# Design review: a minibinder for a Rap1a immunity protein domain

The target is a Rap1a immunity protein domain-containing protein, possibly just one domain of it.

Target sequence: MKTLFKGIAVAALIALAPNAQAIEPEPILEGAQAYLDNTHDEFGQGFFMGSMISYIENTNNCVPDGMKYSDILPKIAKVVIYDSAILKLKNTSQIVVYSVHKAYPCTKS

Starting minibinder, 72 residues: DKKKIIEILEEIGDYMAEGDKEKEYKSTKELLKEVEDEEVKKEIRKIIKEIEKGNPGLAWYYTVELIILLSQ

In silico complex, binder last:
């Protein structure tokens, strides 16, 4: 049943929380693409979603508190896929930080 | 010069990812002392300002952004 796969993906995403820094960039790139295309890659989508949600929940950032993740995550995924600066980044952590703050910039006042 | 600055910024980014606020602040201030290029110093000061304001996510973002800028 797909519940077991989703349970495995969630556990893997939790293990890759903000303290996991040395993950290569390819899984998050593949996950962002799978998320936008809504493809059958449940592990890739789960990795993308969990990495972004974990960062957003555990840092000071400017993602609006009242927004649903179903409205937040597509904008972040578009940065991951379409912003060429992403290709210069060495790991998942850099991609997560850059894409969240690029998609939802903090206003300087 | 640029490669060394990038290496130090990568280390600072690792401290930020680990949540090591003392090392991220200390290392960033040390980097500012070593850099001579005024445009790069301005960007490092932005990182320091956000660390001091208690905005570690934004500080981390500016660190990554500076790496991108120097990697051109």

The site is a largely helical surface around the target's Tyr55, Gln94, Val97, Tyr98 and His101, with loops supplying Asn60, Leu89 and Lys90. The binder meets it mainly through helices 1 and 4. All structures and effects on binding described here are computed, not measured.

## 1. G57K and Y61Q

Both mutations fall in binder helix 4, where Gly57 grazes the target's Tyr55, Asn60, Val97 and His101, and Tyr61 rests against its Tyr98 and His101. The pair is predicted to be very harmful, leaving no reliable pose. Lysine may crowd a tight spot, or glutamine may fail to replace the ring's packing.

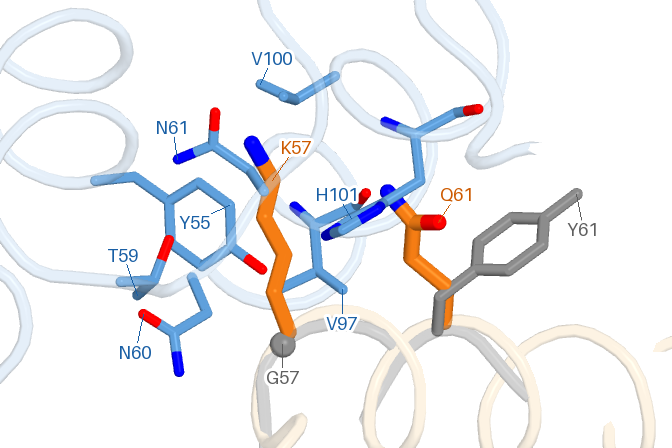
G57K and Y61Q laid onto the earlier pose, old side chains gray and new ones orange, with target residues including Tyr55, Asn60, Val97 and His101 in blue. Each close-up shows one of several predicted models, with close polar atoms joined by dashes; the text goes by what most predictions agree on, which may be fewer bonds.

## 2. A17I

Ala17, in binder helix 1, lies against the target's Gln21. With isoleucine there, the candidate is expected to be a much weaker binder. It cannot be placed with confidence, perhaps because a bulky, branched hydrocarbon fits poorly at this polar edge.

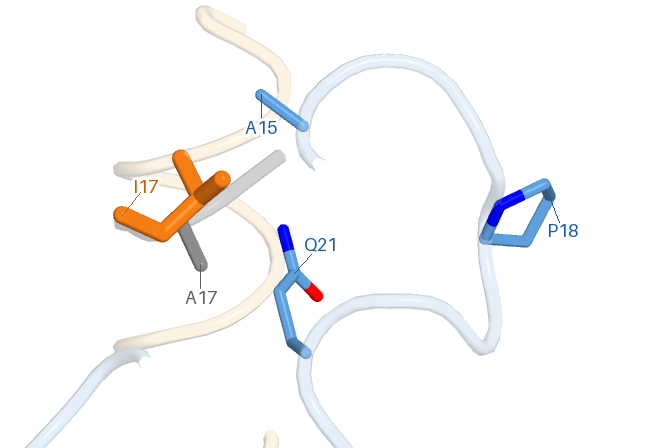
A17I beside target residues Ala15, Pro18 and Gln21.

## 3. Y61E and I67M

In helix 4, Tyr61 covers the target's Tyr98 and His101, while Ile67 just reaches its Gln94. Replacing both is predicted to be very harmful, and no dependable complex emerges. Putting a charge where a ring was packed is the likelier cause, though methionine is not tested alone.

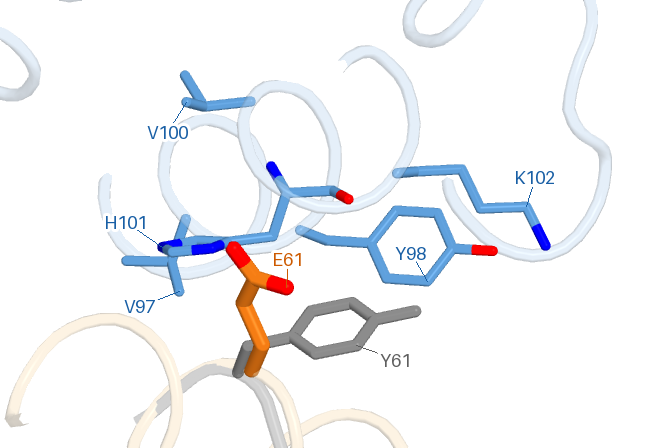
Y61E laid onto the earlier pose, near target residues Val97, Tyr98 and His101.

## 4. G19K and E34L

Neither Gly19, in a binder loop, nor Glu34, in helix 2, has a consistent target contact. Together the mutations are predicted to be helpful, and both are carried forward.

Lys19 hydrogen-bonds to the backbone of the target's Asn58. At the target's Asn60, packing by binder Pro56 replaces a backbone hydrogen bond from binder Gly54. The lysine's reach plausibly explains the gain, although Leu34, still away from the target, could help indirectly.

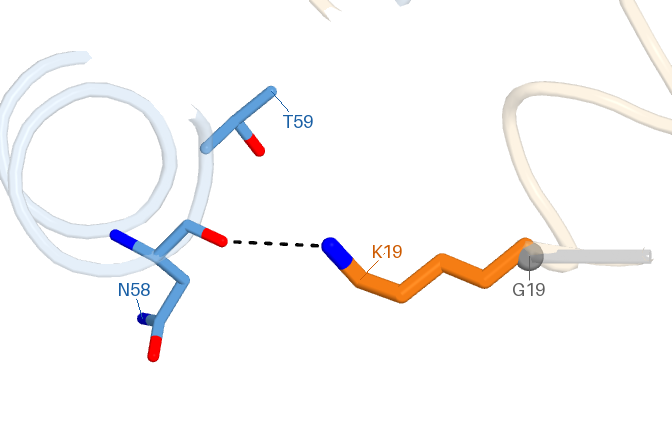
G19K with target Asn58 and Thr59, the old binder laid onto the new pose.

## 5. Y15S and V64Y

Tyr15 in helix 1 has no regular target partner, whereas Val64 in helix 4 sits on the target's Leu89 and Gln94. This candidate is expected to be a weaker binder than the best design so far.

Ser15 makes no contact. Tyr64 hydrogen-bonds to the target's Ala85 backbone and meets its Leu89 and Tyr98, but the binder shifts. Its Asn55, Leu58 and Trp60 find new contacts, while the Lys19 bond, the Pro56 packing and Trp60's contact with target Tyr55 disappear. The larger ring may lever the helix out of place.

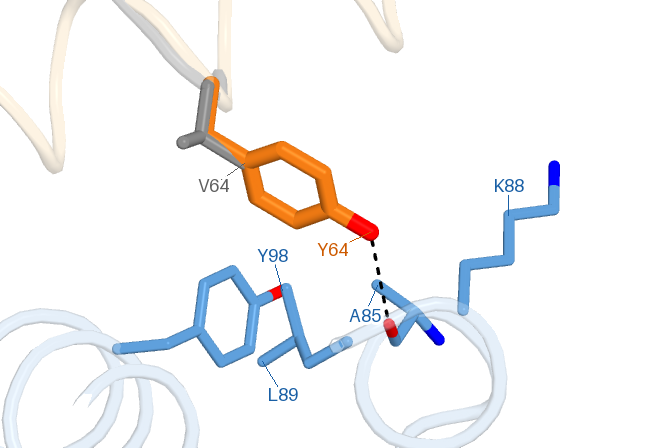
V64Y among target Ala85, Leu89 and Tyr98, the old binder laid onto the new pose.

## 6. D20N and S71Y

Binder loop residue Asp20 stays clear of the target, and Ser71 in helix 4 brushes the target's Lys88. The combination is predicted to be very harmful. Tyr71 now leans on that lysine and Asn20 gains nothing, while binder Lys19 and Pro56 let go of target Asn58 and Asn60. Added bulk at one end of the interface may loosen the other.

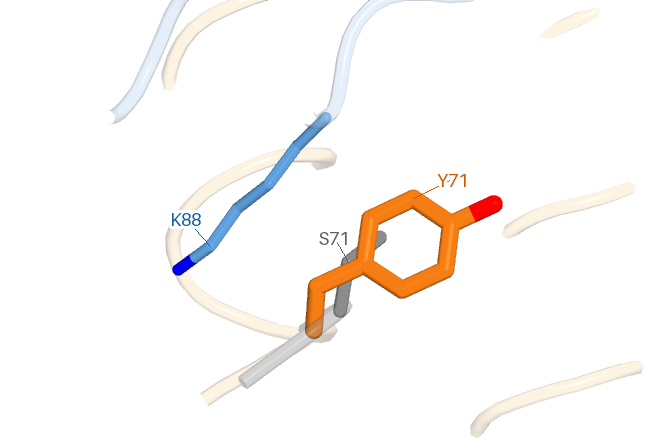
S71Y next to the target's Lys88.

## 7. D14Y, E18Y, G57L and V64Y

Asp14 and Glu18 in helix 1 lack lasting target contacts. Gly57 skims the target's Tyr55, Thr59, Asn60, Val97 and His101, and Val64 contacts its Leu89 and Gln94. Enlarging all four is expected to give a much weaker binder. No credible pose results. Crowding at 57 or 64 is plausible, but no single mutation can be blamed.

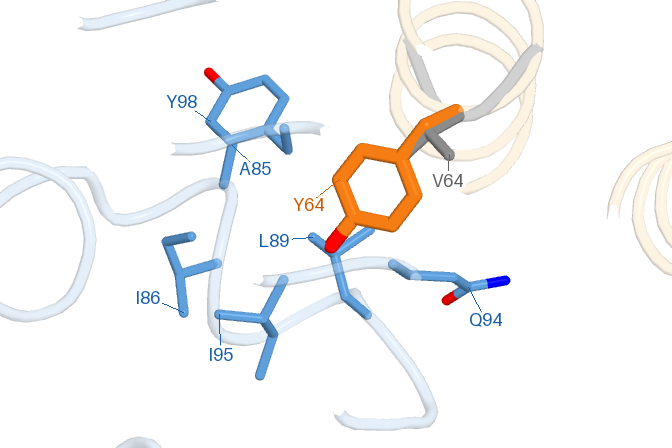
V64Y laid onto the earlier pose, amid target Ala85, Leu89, Gln94 and Tyr98.

## 8. E18D and Y62S

Glu18 in helix 1 has no settled partner, and Tyr62 in helix 4 only grazes the target's Thr107. These mutations are predicted to be harmful. Asp18 reaches target Asn19 and binder Val64 adds target Tyr98, but Ser62 makes no contact and binder Pro56 leaves target Asn60. This mixed exchange does not clearly explain the decline.

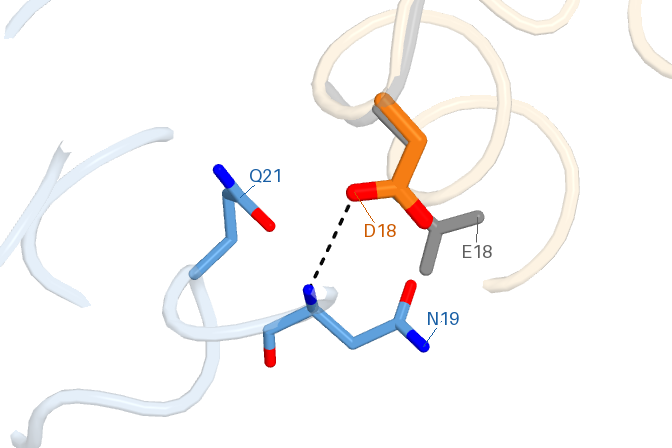
E18D near target Asn19 and Gln21, the old binder laid onto the new pose.

## 9. K19S and I68S

The binder's loop residue Lys19 bonds to the target's Asn58 backbone, and Ile68 in helix 4 nestles among target Ala85, Leu89 and Tyr98. With serine at both, a much weaker binder is expected. Neither serine holds the target, and the binder adopts a different pose. Both side chains are probably too short to replace what is lost, though their effects cannot be separated.

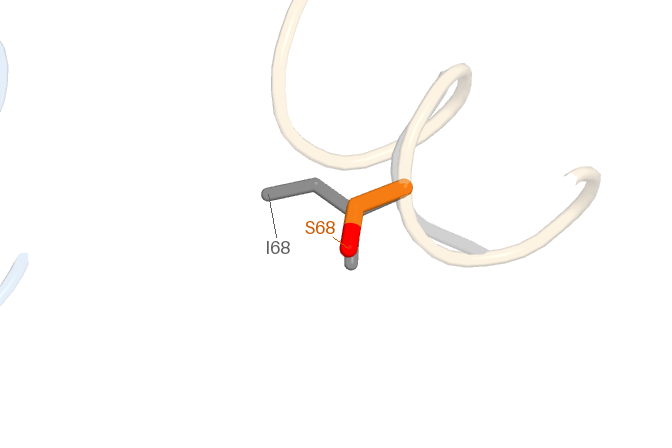
I68S, the old binder laid onto the new pose, with no target residue near enough to draw.

## 10. E10N

Glu10 in helix 1 lies against the target's Lys90, forms a salt bridge with it, and hydrogen-bonds to target Gln94. The mutation is predicted to be helpful and joins the best design so far.

Asn10 keeps the hydrogen bond without the salt bridge, and binder Val64 gains contact with target Tyr98. Exposed salt bridges often contribute little because water competes for both charges, and the shorter amide may let the binder seat better.

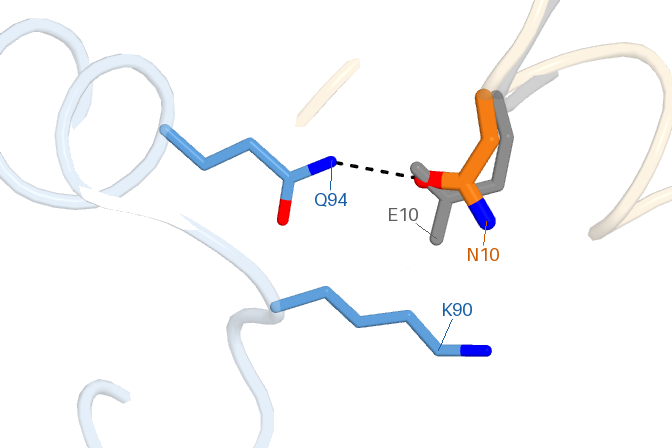
E10N with target Lys90 and Gln94.

## 11. W60H and Y61F

In helix 4, Trp60 spans the target's Tyr55, Ser93 and Val97, and Tyr61 lies on its Tyr98 and His101. The candidate is expected to be a stronger binder, so both mutations stay.

His60 retains only the target's Val97, while Phe61 keeps both of the tyrosine's partners, suggesting that the hydroxyl is dispensable. The contacts do not explain the gain, and neither mutation can be credited alone.

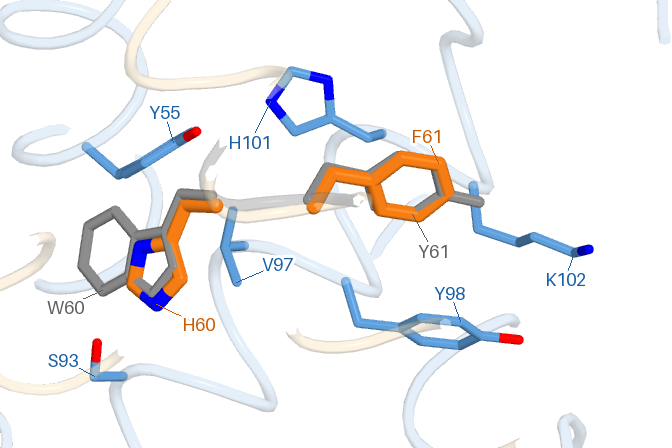
W60H and Y61F against target Tyr55, Ser93, Val97, Tyr98 and His101.

## 12. E11V

Glu11 in helix 1 does not engage the target. Valine is predicted to be harmless but brings no advantage, and it is not kept. It makes no contact either, which probably accounts for the unchanged result.

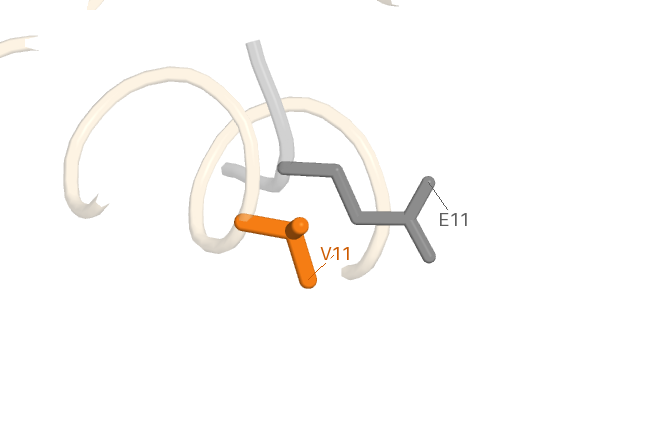
E11V, with no target residue close enough to show.

## 13. I8V, D14S, A17N and P56D

In helix 1, Ile8 is off the interface, Asp14 brushes target Asn91, and Ala17 lightly touches target Gln21 and Ser93. Pro56 in helix 4 rests on target Asn60. The set is predicted to be helpful, and all four mutations are carried forward.

Asn17 hydrogen-bonds to the target's Ser93, and Asp56 to both the backbone and side chain of its Asn60. Binder Lys19 adds a bond to target Thr59, and binder Ser71 settles against target Lys88. Val8 and Ser14 make no contact. The new polar pairings seem the likeliest source of the gain, and asparagine offers a bond at 17 that isoleucine cannot.

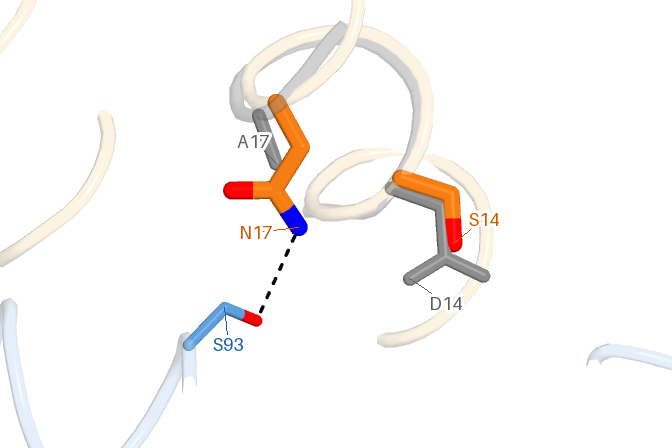
A17N and D14S with target Ser93, the old binder laid onto the new pose.

## 14. K4R, L34F, N55E and S71N

Lys4 in helix 1 and Leu34 in helix 2 are away from the target. Loop residue Asn55 grazes target Asn60, and Ser71 in helix 4 contacts target Lys88. The mutations are predicted to be harmless overall and are not adopted.

Arg4 and Phe34 remain out of contact, Glu55 and Asn71 only skim the same partners, and binder Asn10 loses its packing against target Lys90. These peripheral contacts appear to matter little.

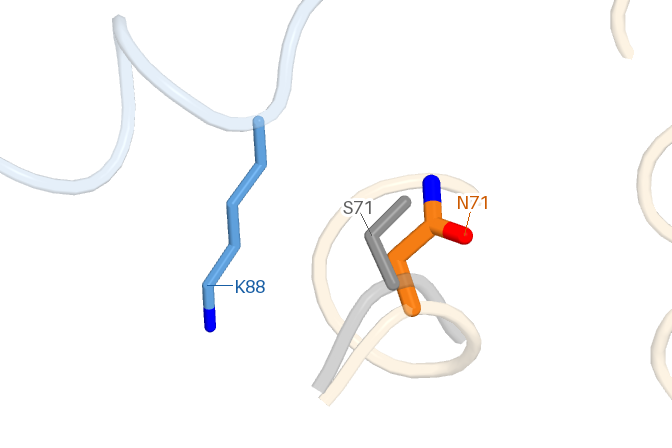
S71N beside the target's Lys88.

## 15. F61T

Phe61 in helix 4 presses against the target's Tyr98 and His101. Threonine alone is predicted to be very harmful, with no trustworthy pose. A small polar side chain presumably cannot cover these two rings. That reading fits every variant here: tyrosine and phenylalanine support a pose, while candidates with glutamine, glutamate or threonine lack one.

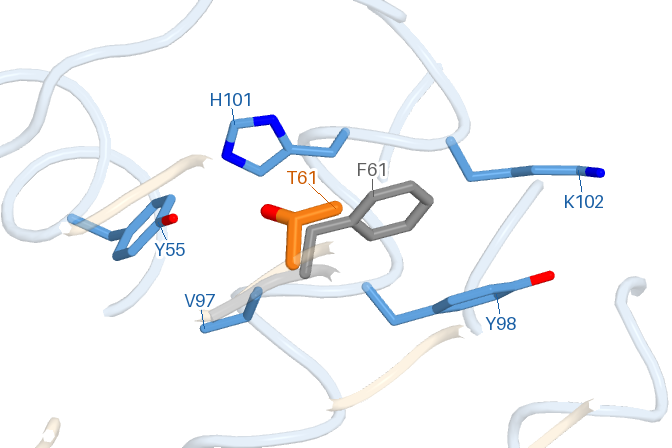
F61T with target Val97, Tyr98, His101 and Lys102.

## 16. E11D

This mutation shortens Glu11 in helix 1, which has no target partner. Binding is expected to be about the same, and glutamate stays. Asp11 is also out of contact, so this position appears tolerant of changes in length as well as charge.

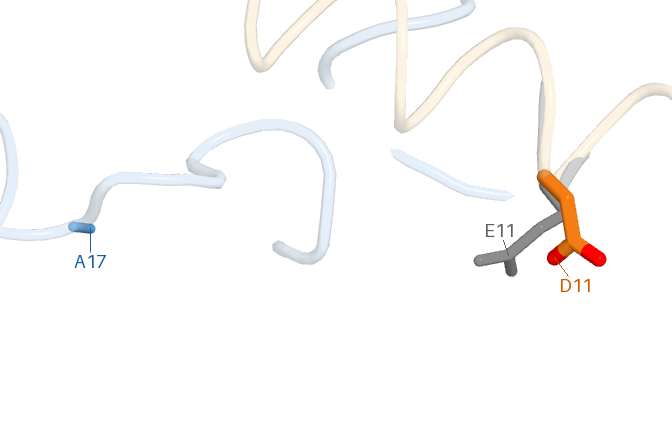
E11D with the target's Ala17.

## 17. E7T, E36D, L58F and I68V

Glu7 in helix 1 and Glu36 in a loop are off the interface. In helix 4, Leu58 touches target Cys106, and Ile68 fits against target Ala85, Leu89 and Tyr98. The candidate is expected to be a weaker binder than the best design so far.

Thr7 and Asp36 gain no contacts. Phe58 spreads over the target's Asn60, Asn61, Cys62, His101 and Cys106, and the backbones of binder Gly57 and Phe58 bond to that Asn60. However, the pose shifts: Val68 misses target Leu89, binder Lys19 loses target Asn58 and Thr59, and binder Gly54 loses the backbone bond it has regained with target Asn60. The new contacts apparently do not repay these losses.

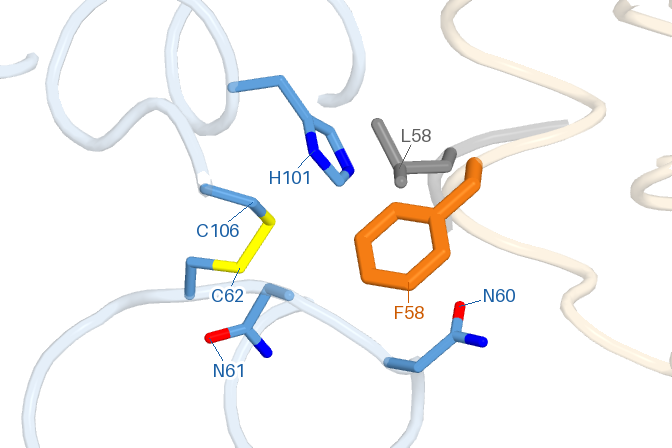
L58F among target Asn60, Cys62, His101 and Cys106, with Asn61 also drawn.

## The final design and what the target favors

The best design overall is candidate 13, which carries I8V, E10N, D14S, A17N, G19K, E34L, P56D, W60H and Y61F. It is expected to be a much stronger binder than the starting design, and its interface is predicted with confidence.

Final sequence: DKKKIIEVLNEIGSYMNEKDKEKEYKSTKELLKLVEDEEVKKEIRKIIKEIEKGNDGLAHFYTVELIILLSQ

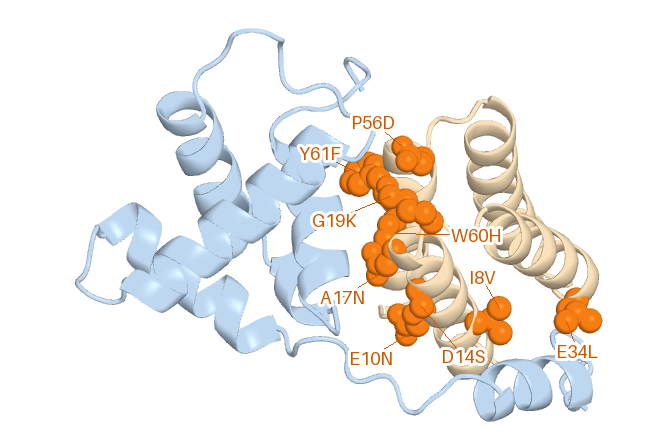
The final complex, target pale blue and binder pale orange, with side chains that differ from the start as orange spheres.

The predictions favor a hydrophobic stripe along binder helix 4: an aromatic ring at 61 against target Tyr98 and His101, a compact valine at 64 against target Leu89, Gln94 and Tyr98, and isoleucine at 68 against target Ala85, Leu89 and Tyr98. The evidence is firmest for 61, since 64 and 68 change only alongside other positions. Histidine at 60 appears sufficient to cover target Val97.

Around that stripe, they favor hydrogen-bonding side chains: Asn10 for target Gln94, Asn17 for target Ser93, Lys19 for target Asn58 and Thr59, and Asp56 for target Asn60. Binder position 11 tolerates both replacements tried.

They disfavor isoleucine at 17 and polar, nonaromatic residues at 61. With less certainty, they also argue against enlarging the binder's Gly57 or Val64, shrinking its Ile68, or placing tyrosine at 71. Extra packing is predicted to be a poor trade whenever the binder also loses its hold on the target's Asn58 region.